Nanobody variants against a Dermatophilus congolensis protein

The target is the polymerase beta nucleotidyltransferase domain-containing protein of Dermatophilus congolensis.

Target sequence: MATVTQTMHQLQNPQLTSTLRDLCVEHEIALLMLHGTCVTSTTDAPRLDLAYLPAHSNIDHLRVVTAFLAILPTERLDIIALNWDDPIAAHTAFENGRPLYENEPNLFTTLRHQAAIDYAHSHWLHDFTLPTRTPYWEA

Starting nanobody, numbered sequentially along the chain: DVQLVESGGGVVQPGGSLRLSCVASGYTVSNNFMGWYRQAPGKEREKVAHIAGEGGTAYADSAKGRFTISRDESKNTVYLQMNSLRPEDTAAYYCRASVPPDGREYWGQGTLVTVSS

Predicted structure:
């Protein structure tokens, strides 16, 4: 098995990139990205963190994970399905994400921007909704 | 709001060809994953083919080599070219689209294909 660093280097190989694209198309994956410390660290990361956005909600996660494990040679691989219903989790994943596959041009950039907006709206609502003084204003 | 309208179904002899069309309308769907499913009487609905927004395609084993999925972006239409048709291809054919990031699926009403001598 390859180290995380060796696998990160192999992700520059067009043959692996093409295999990842074919796998994403086959399993209807809209976006595949790296995230976490394997993107942000200048040294060897403890694991390779992948996140994917399925094109529909009924995708078989176990089947997707099994397919990625079969083609990625690293011993410490973590694979998550993005949960768009959780704006904090979505924003966190995109903040330091790096796309490996996009179903359409600029999908990563578009969704990263949308995740930041959704996060700001959920954070903003928590800060300003249900103030303690509102019920006693009768007008 | 996304609407999908299939057309091109009909009755054809074994060995014949048909081209199905799926016209999509709506702001958010036109270059996402789109595909064709079919359901024969008494059977479960099954995938036939799909096409990614970037143009990559995938086919069920039963369709490989006989069917071709394609997209005409100028008409917001996805096609299924069906060649060398067999009686077992007789089914209602449905267009499906899925839209990231929430994964909502949209289905057409279906078009009937009958392959009989």
């Amino acid at each position: 098995m390859a180290t995380v660093t060796q696998t990160m280097h192999q992700l520059q190989n067009p043959q692996l990139t093409s295999t990842l694209r074919d796998l994403c198309v086959e399993h209807e994956i809209a976006l595949l990205m790296l995230h976490g410390t394997c993107v942000t660290s200048t040294t060897d990361a403890p694991r390779l963190d992948l996140a994917y956005l399925p094109a529909h909600s009924n995708i078989d996660h176990l089947r997707v994970v099994t397919a990625f494990l079969a083609i990625l040679p690293t011993e410490r691989l973590d694979i998550i399905a993005l949960n768009w219903d959780d704006p904090i989790a979505a924003h966190t994943a995109f903040e330091n994400g790096r796309p490996l596959y996009e179903n359409e041009p600029n999908l990563f950039t578009t969704l990263r921007h949308q995740a930041a907006i959704d996060y700001a709206h959920s954070h903003w609502l928590h800060d300003f909704t249900l103030p303690t003084r509102t019920p006693y204003w009768e007008a | 709001d996304v609407q999908l309208v299939e057309s091109g179904g009909g009755v054809v002899q074994p060995g014949g060809s048909l081209r199905l069309s799926c016209v999509a309308s709506g702001y958010t769907v036109s270059n996402n994953f789109m595909g064709w499913y079919r359901q024969a009487p008494g059977k479960e609905r099954e995938k036939v083919a799909h096409i990614a927004g970037e143009g990559g395609t995938a086919y069920a084993d039963s369709a490989k080599g006989r069917f071709t999925i394609s997209r005409d972006e100028s008409k917001n239409t996805v096609y299924l070219q069906m060649n060398s048709l067999r009686p077992e291809d007789t089914a209602a054919y449905y267009c499906r689209a899925s839209v990231p990031p929430d994964g909502r699926e949209y289905w057409g009403q279906g078009t009937l294909v009958t392959v009989s001598s």

All structures and binding outcomes here are computed by a model, and none has been measured.

How does the starting nanobody respond to V99S, P100V and G103Q in CDR3?

Prediction: The variant is superior by the score and becomes the parent, the design on which further changes are made. Val100 keeps proline's contact with target Ala30 and adds Leu53 and Ala55, though binder Pro101 loses Leu53. Gln103 trades glycine's backbone bond with target Ser57 for a hydrogen bond to the Pro54 backbone and packing against Ala55 and His56. Ser99, like valine, only grazes the target, so the other two changes are likelier contributors.

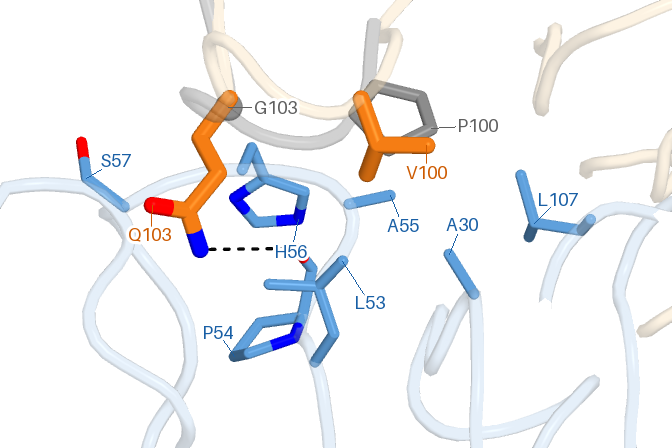
G103Q and P100V near target Ala30, Leu53, Pro54, Ala55 and His56, with old side chains gray, new ones orange and target residues blue. These views use one predicted model apiece and draw its polar contacts as dashes; the discussion ignores those that don't recur across predictions.

What follows from N31T in CDR1 with E54N and G56Y in CDR2?

Prediction: By the score, this variant is far inferior. Binder Glu54 forms a salt bridge with target Arg21, which neutral Asn54 cannot keep, although it still hydrogen-bonds to target Tyr101. Binder Tyr56 gains contacts with Arg21 and Val25, and Thr31 rests against target Glu104. These additions may not make up for the lost charge pair.

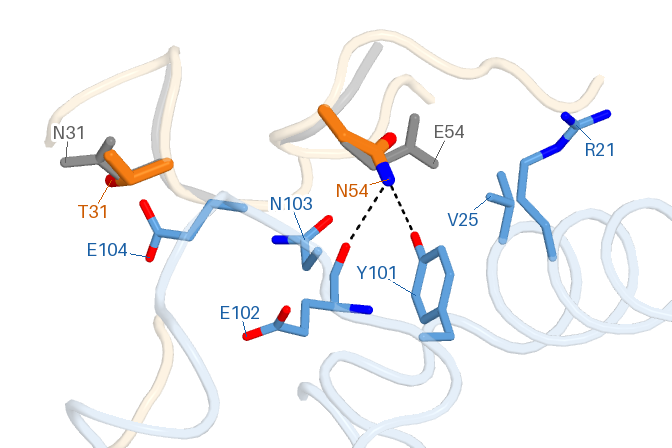
E54N and N31T with target Arg21, Tyr101, Asn103 and Glu104.

How does the parent take G53P in CDR2 with S98D and R104M in CDR3?

Prediction: The result is far inferior by the score, with no reliable placement on the target. Proline may distort the backbone where binder Gly53 bonds to target Asn103. Asp98 replaces a serine lying against target Ala55 and would bring negative charge near Glu28. Binder Arg104 has no consistent contact to lose.

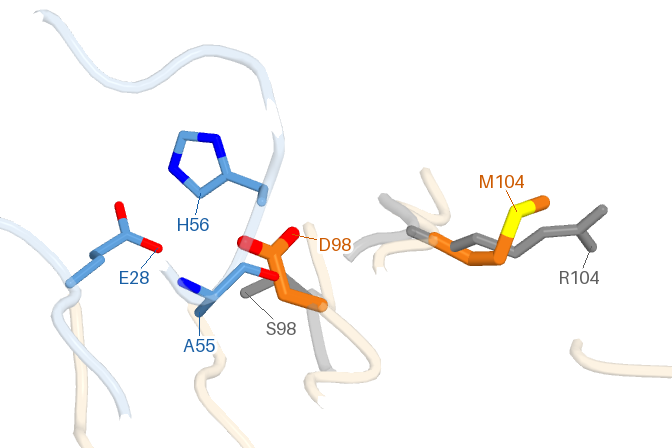
S98D and R104M laid onto the parent's pose, near target Glu28, Ala55 and His56.

What happens when G53F is paired with V100A?

Prediction: The score rates the pair far inferior, and the binding mode is uncertain. Phenylalanine replaces the flexible glycine bonded to target Asn103, while alanine shortens the side chain touching target Ala30, Leu53 and Ala55. Neither can be blamed individually.

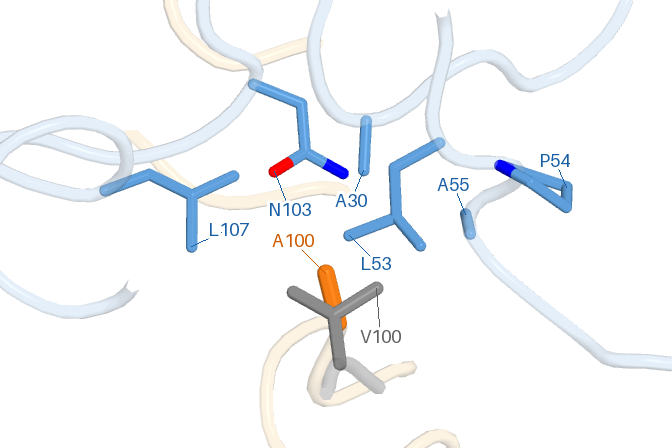
V100A among target Ala30, Leu53 and Ala55.

And when V100A is paired with P101Y?

Prediction: This pair is superior by the score and is carried forward. Binder Pro101 touches target Trp84 and Leu111; the larger tyrosine lies against the helical Leu107, Thr110 and Leu111 and hydrogen-bonds to Glu104. Ala100 gives up valine's packing but bonds through its backbone to Trp84. Binder Ser99 gains a backbone bond with target Ala55, and Gln103 reaches target Leu82 and Asn83, suggesting that the whole loop settles differently.

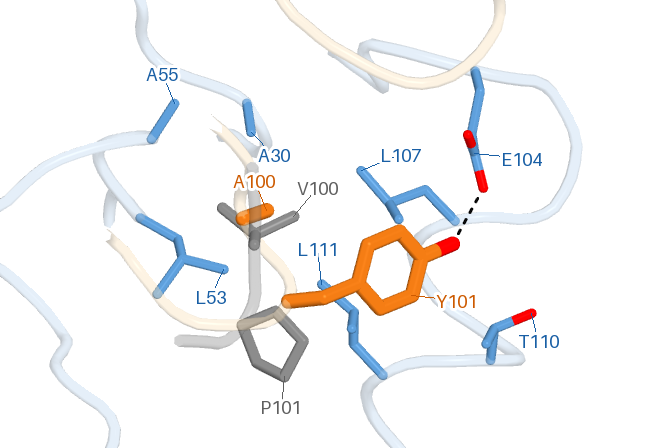
V100A and P101Y with target Ala30, Glu104, Leu107, Thr110 and Leu111.

What do R96K, A100R and D102I do to CDR3?

Prediction: They leave the design far inferior by the score, without a dependable pose. In the parent, Arg96 pairs with target Glu28 and hydrogen-bonds to His56, while Asp102 only brushes Trp84. Lysine preserves the charge, so a plausible problem is fitting a long, charged arginine where Ala100 lies close to the target.

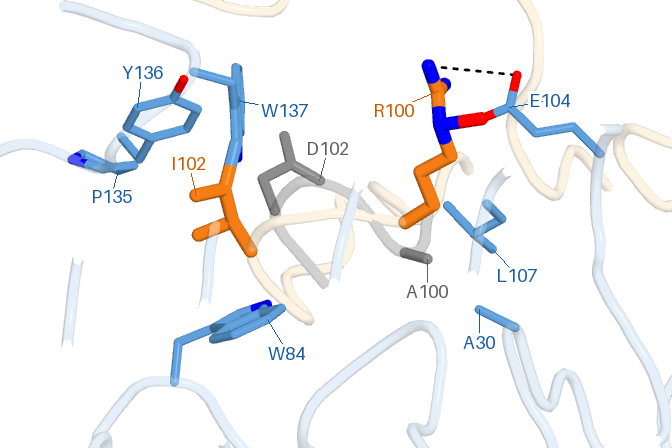
A100R and D102I with target Ala30, Trp84, Glu104 and Leu107.

Where does N31T with S98H stand?

Prediction: It is inferior by the score. Thr31 touches target Glu104 as asparagine does, and His98 retains serine's hydrogen bond to target Glu28. However, binder Ser99, Gln103 and Glu105 lose contacts with target Ala55, Trp84 and His56, respectively. The bulkier histidine may nudge CDR3 out of place.

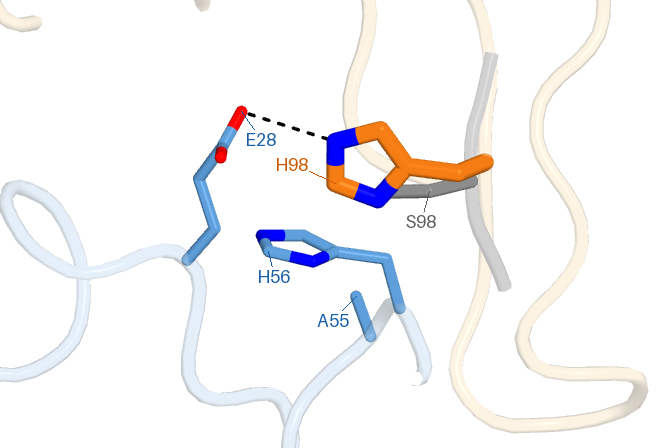
S98H beside target Glu28, Ala55 and His56.

What comes of combining N31I with G53F?

Prediction: The combination is superior by the score and becomes the parent. Ile31 gives up asparagine's contact with target Glu104. Phe53 exchanges glycine's backbone bond for packing along the target loop of Asn103, Glu104 and Pro105, whose proline offers a nonpolar surface suited to a ring. G53F and V100A now coexist despite faring poorly as a pair earlier, so their effect appears to depend on the surrounding residues.

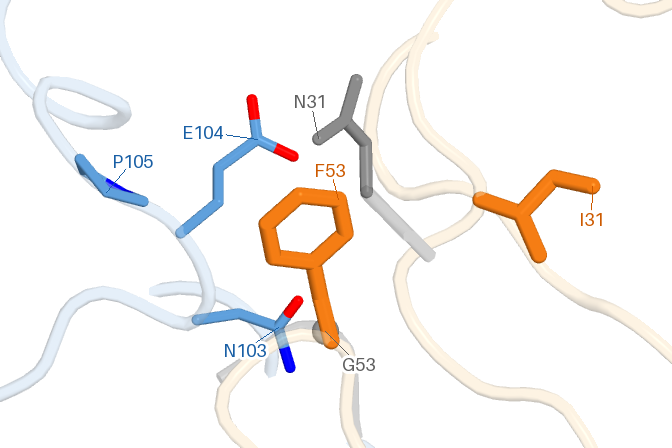
G53F and N31I with target Asn103, Glu104 and Pro105.

How do H50Y in CDR2 and R96N and S98D in CDR3 compare with the parent?

Prediction: They are far inferior by the score. All three original residues contact target Glu28, and His50 also bonds to the Val25 backbone. The nanobody shifts, and none of the replacements holds a stable contact. Removing a positive charge and adding a negative one beside a glutamate probably disfavors the original site.

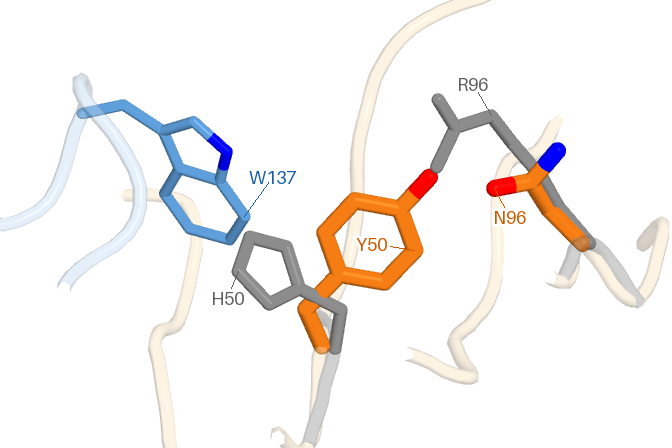
H50Y and R96N with target Trp137, the parent laid onto the variant's pose.

What is the effect of A58S in CDR2 and R104G in CDR3?

Prediction: The variant is about level with the parent by the score and is not adopted. Before and after, binder position 58 only skims target Val25 and Glu26, and position 104 skims Ala55 and His56. Such peripheral side chains seem to contribute little.

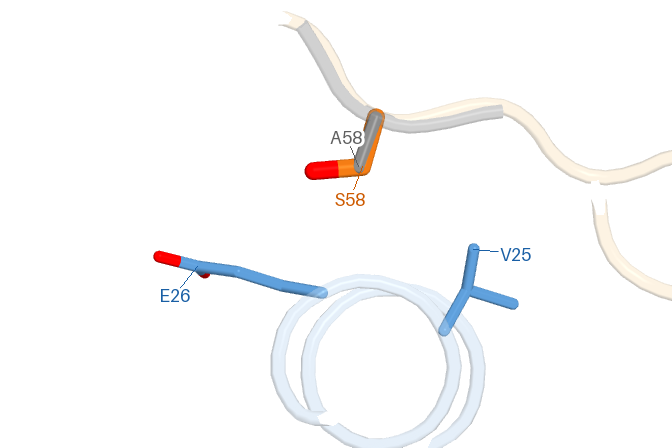
A58S near target Val25 and Glu26.

How does a variant with F33R, H50F and E105R fare, one change in each CDR?

Prediction: It scores as far inferior, and its position on the target is unresolved. Binder Phe33 lies against target Val25, Glu28, Ile29, Ala30 and Ala55, a mostly nonpolar patch likely to suit arginine poorly. Phe50 lacks the polar ring with which histidine bonds to Val25, and Arg105 reverses the charge of the glutamate bonded to target His56.

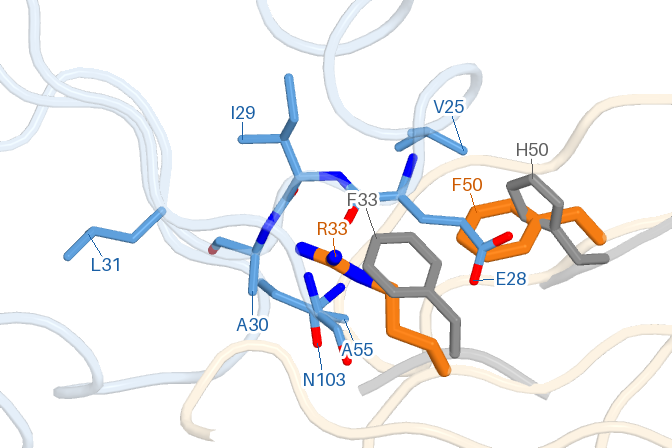
F33R and H50F laid onto the parent's pose, near target Val25, Glu28, Ile29 and Ala30.

What about F33Y with E105F?

Prediction: The score puts this variant far below the parent. The nanobody moves: Tyr33 has no lasting contact, Phe105 loses glutamate's hydrogen bond to target His56, and binder Ser98 lets go of target Glu28. The patch around Phe33 may have no room for a hydroxyl, though E105F could also drive the shift.

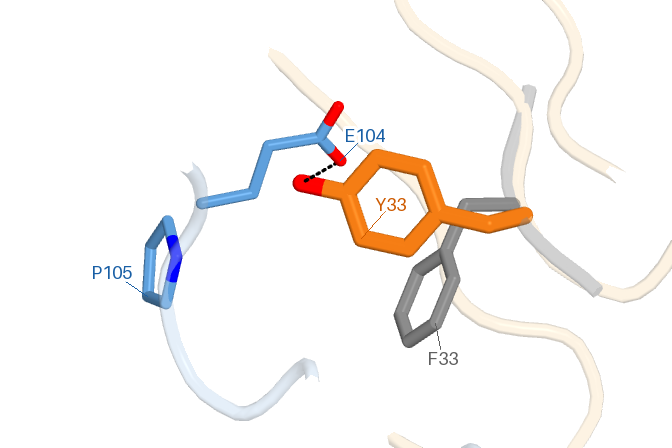
F33Y with target Glu104 and Pro105, the parent laid onto the variant's pose.

What results from F53Y, R96K and S98V together?

Prediction: The score is essentially unchanged, and the parent stays. Tyr53 still covers target Asn103 and Glu104, though not Pro105. Lys96 keeps the salt bridge to target Glu28 without the bond to His56. Val98 loses serine's bond to Glu28 but packs against Ala55 and His56. Positive charge at binder position 96 therefore seems to matter more than arginine itself.

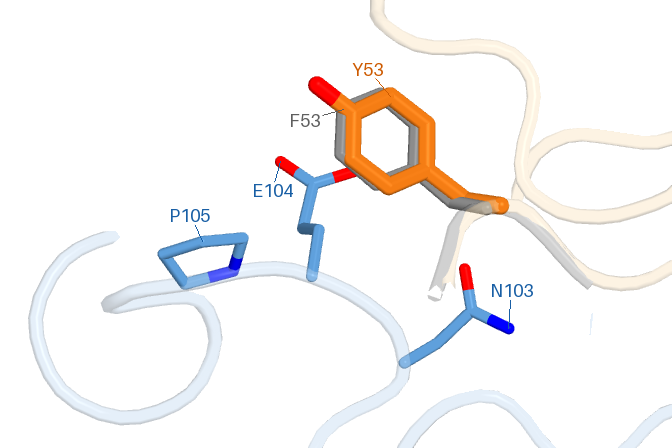
F53Y against target Asn103, Glu104 and Pro105.

How does the design handle F33V and Q103N?

Prediction: It comes out far inferior by the score, with no trustworthy pose. Valine is nonpolar but covers less surface than Phe33. The parent's Gln103 hydrogen-bonds to the backbones of target Pro54, Leu82 and Trp84, and asparagine, one carbon shorter, may not reach them.

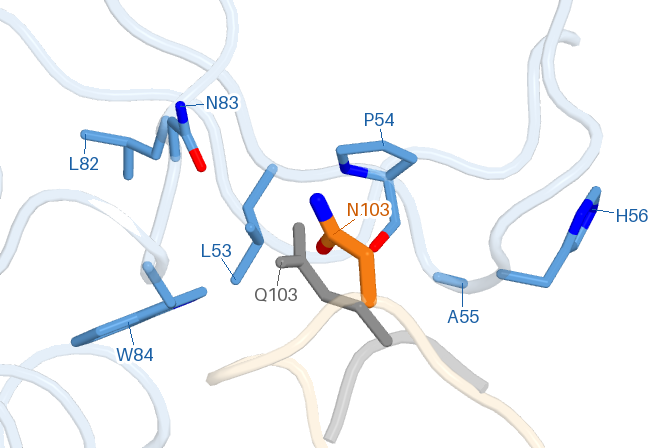
Q103N with target Pro54, Leu82, Asn83 and Trp84.

What is the outcome of F33A with D102Y?

Prediction: This variant is far inferior by the score. Ala33 loses the ring's packing and merely brushes target Asn103, while Tyr102 finds no regular partner. Binder Ser30 and Asn32 also lose hydrogen bonds to target Glu104 and Asn103, suggesting that Phe33 helps seat the rest of CDR1.

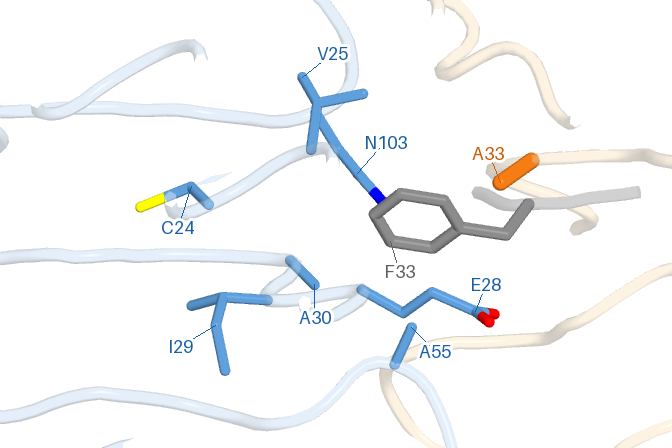
F33A with target Val25, Glu28, Ile29, Ala30 and Asn103.

What happens with A52N in CDR2 and Q103F in CDR3?

Prediction: Judged by the score, the pair is far inferior. Asn52 trades alanine's packing on target Val25 for a hydrogen bond to target Tyr101, and binder Glu54 loses its salt bridge to Arg21. Phe103 touches much the same surface as glutamine but loses its hydrogen bonds. Added bulk probably cannot replace these polar contacts.

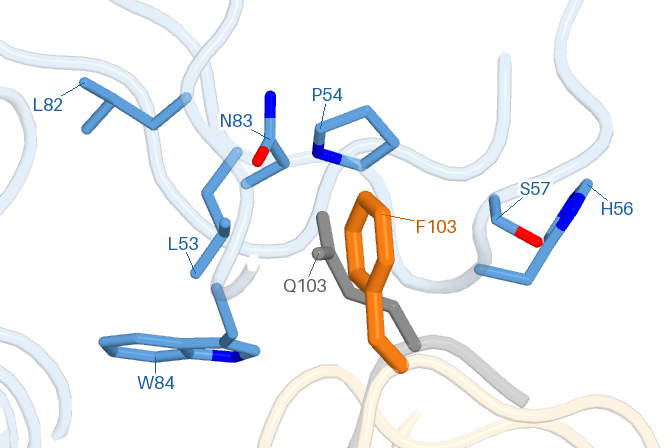
Q103F among target Pro54, His56, Ser57, Asn83 and Trp84.

How do S30T, F33H and D102N affect the parent?

Prediction: The variant ranks as far inferior by the score, and no convincing pose emerges. Threonine keeps the hydroxyl with which binder Ser30 bonds to target Glu104, and Asn102 replaces a marginal contact. The likeliest suspect is His33, smaller and more polar than the phenylalanine on the target's nonpolar patch.

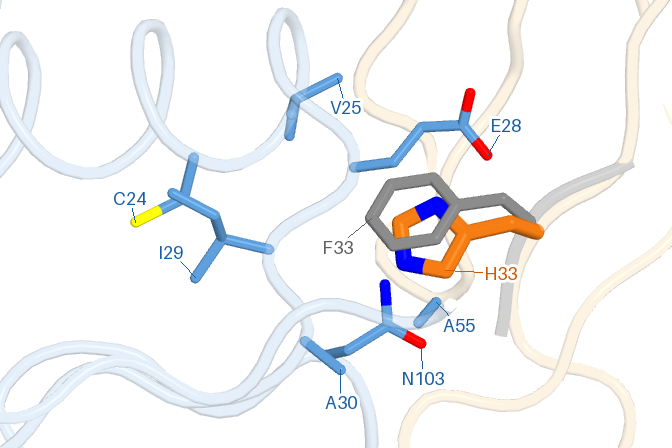
F33H laid onto the parent's pose, near target Val25, Glu28, Ile29 and Ala30.

What do R96N, S99E and Q103E bring to CDR3?

Prediction: They give a far inferior design by the score, with its placement in doubt. Asn96 cannot form a salt bridge with target Glu28, and Glu99 adds bulk and charge where serine's backbone bonds to target Ala55. Glu103 has glutamine's shape, but its side chain cannot donate hydrogen bonds to backbone carbonyls.

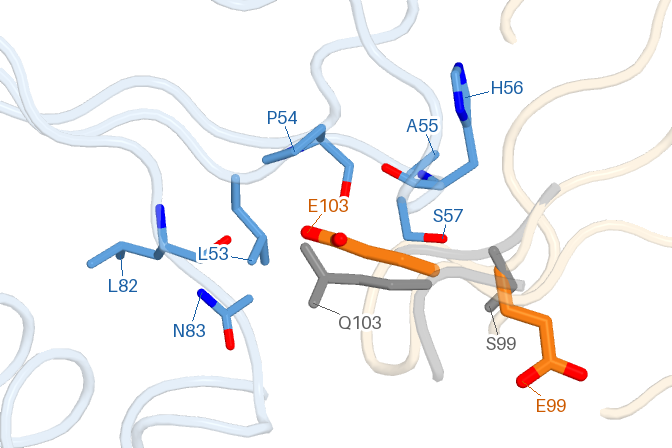
Q103E and S99E laid onto the parent's pose, near target Pro54, Ala55, His56 and Leu82.

The best design overall carries N31I, G53F, V99S, P100A, P101Y and G103Q relative to the start. It is far superior to the starting nanobody by the score, and its interface is predicted with confidence.

Final nanobody: DVQLVESGGGVVQPGGSLRLSCVASGYTVSINFMGWYRQAPGKEREKVAHIAFEGGTAYADSAKGRFTISRDESKNTVYLQMNSLRPEDTAAYYCRASSAYDQREYWGQGTLVTVSS

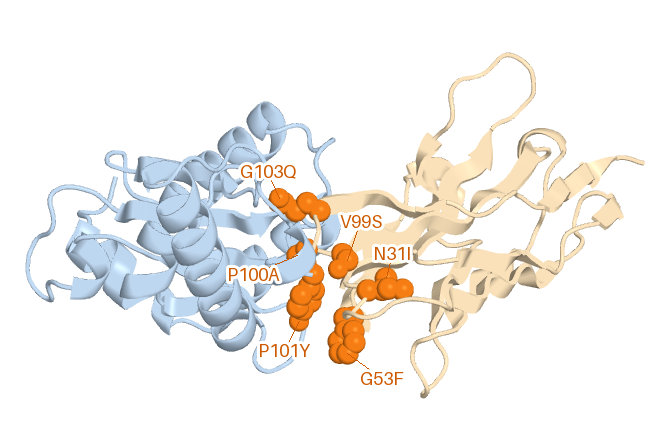
The final complex, target pale blue and binder pale orange, with side chains that differ from the start as orange spheres.

The predictions favor three aromatic side chains on the binder: Phe33 on the patch around target Val25, Ile29 and Ala30, phenylalanine or tyrosine at 53 along the Asn103 loop, and Tyr101 against target Leu107, Thr110 and Leu111. They also favor complementary charges, with Lys47 and arginine or lysine at 96 facing target Glu28, and Glu54 facing target Arg21. Binder His50 and Gln103 supply hydrogen bonds to the target backbone, Glu105 bonds to target His56, and small residues at 98 to 100 appear to let CDR3 lie close. Binder positions 58 and 104 look tolerant.

The predictions argue against replacing Phe33 or Gln103, removing either salt bridge at binder positions 54 and 96, adding acidic residues near target Glu28, and crowding binder positions 98 to 100. Because every variant combines changes, each of these single-position preferences remains an inference.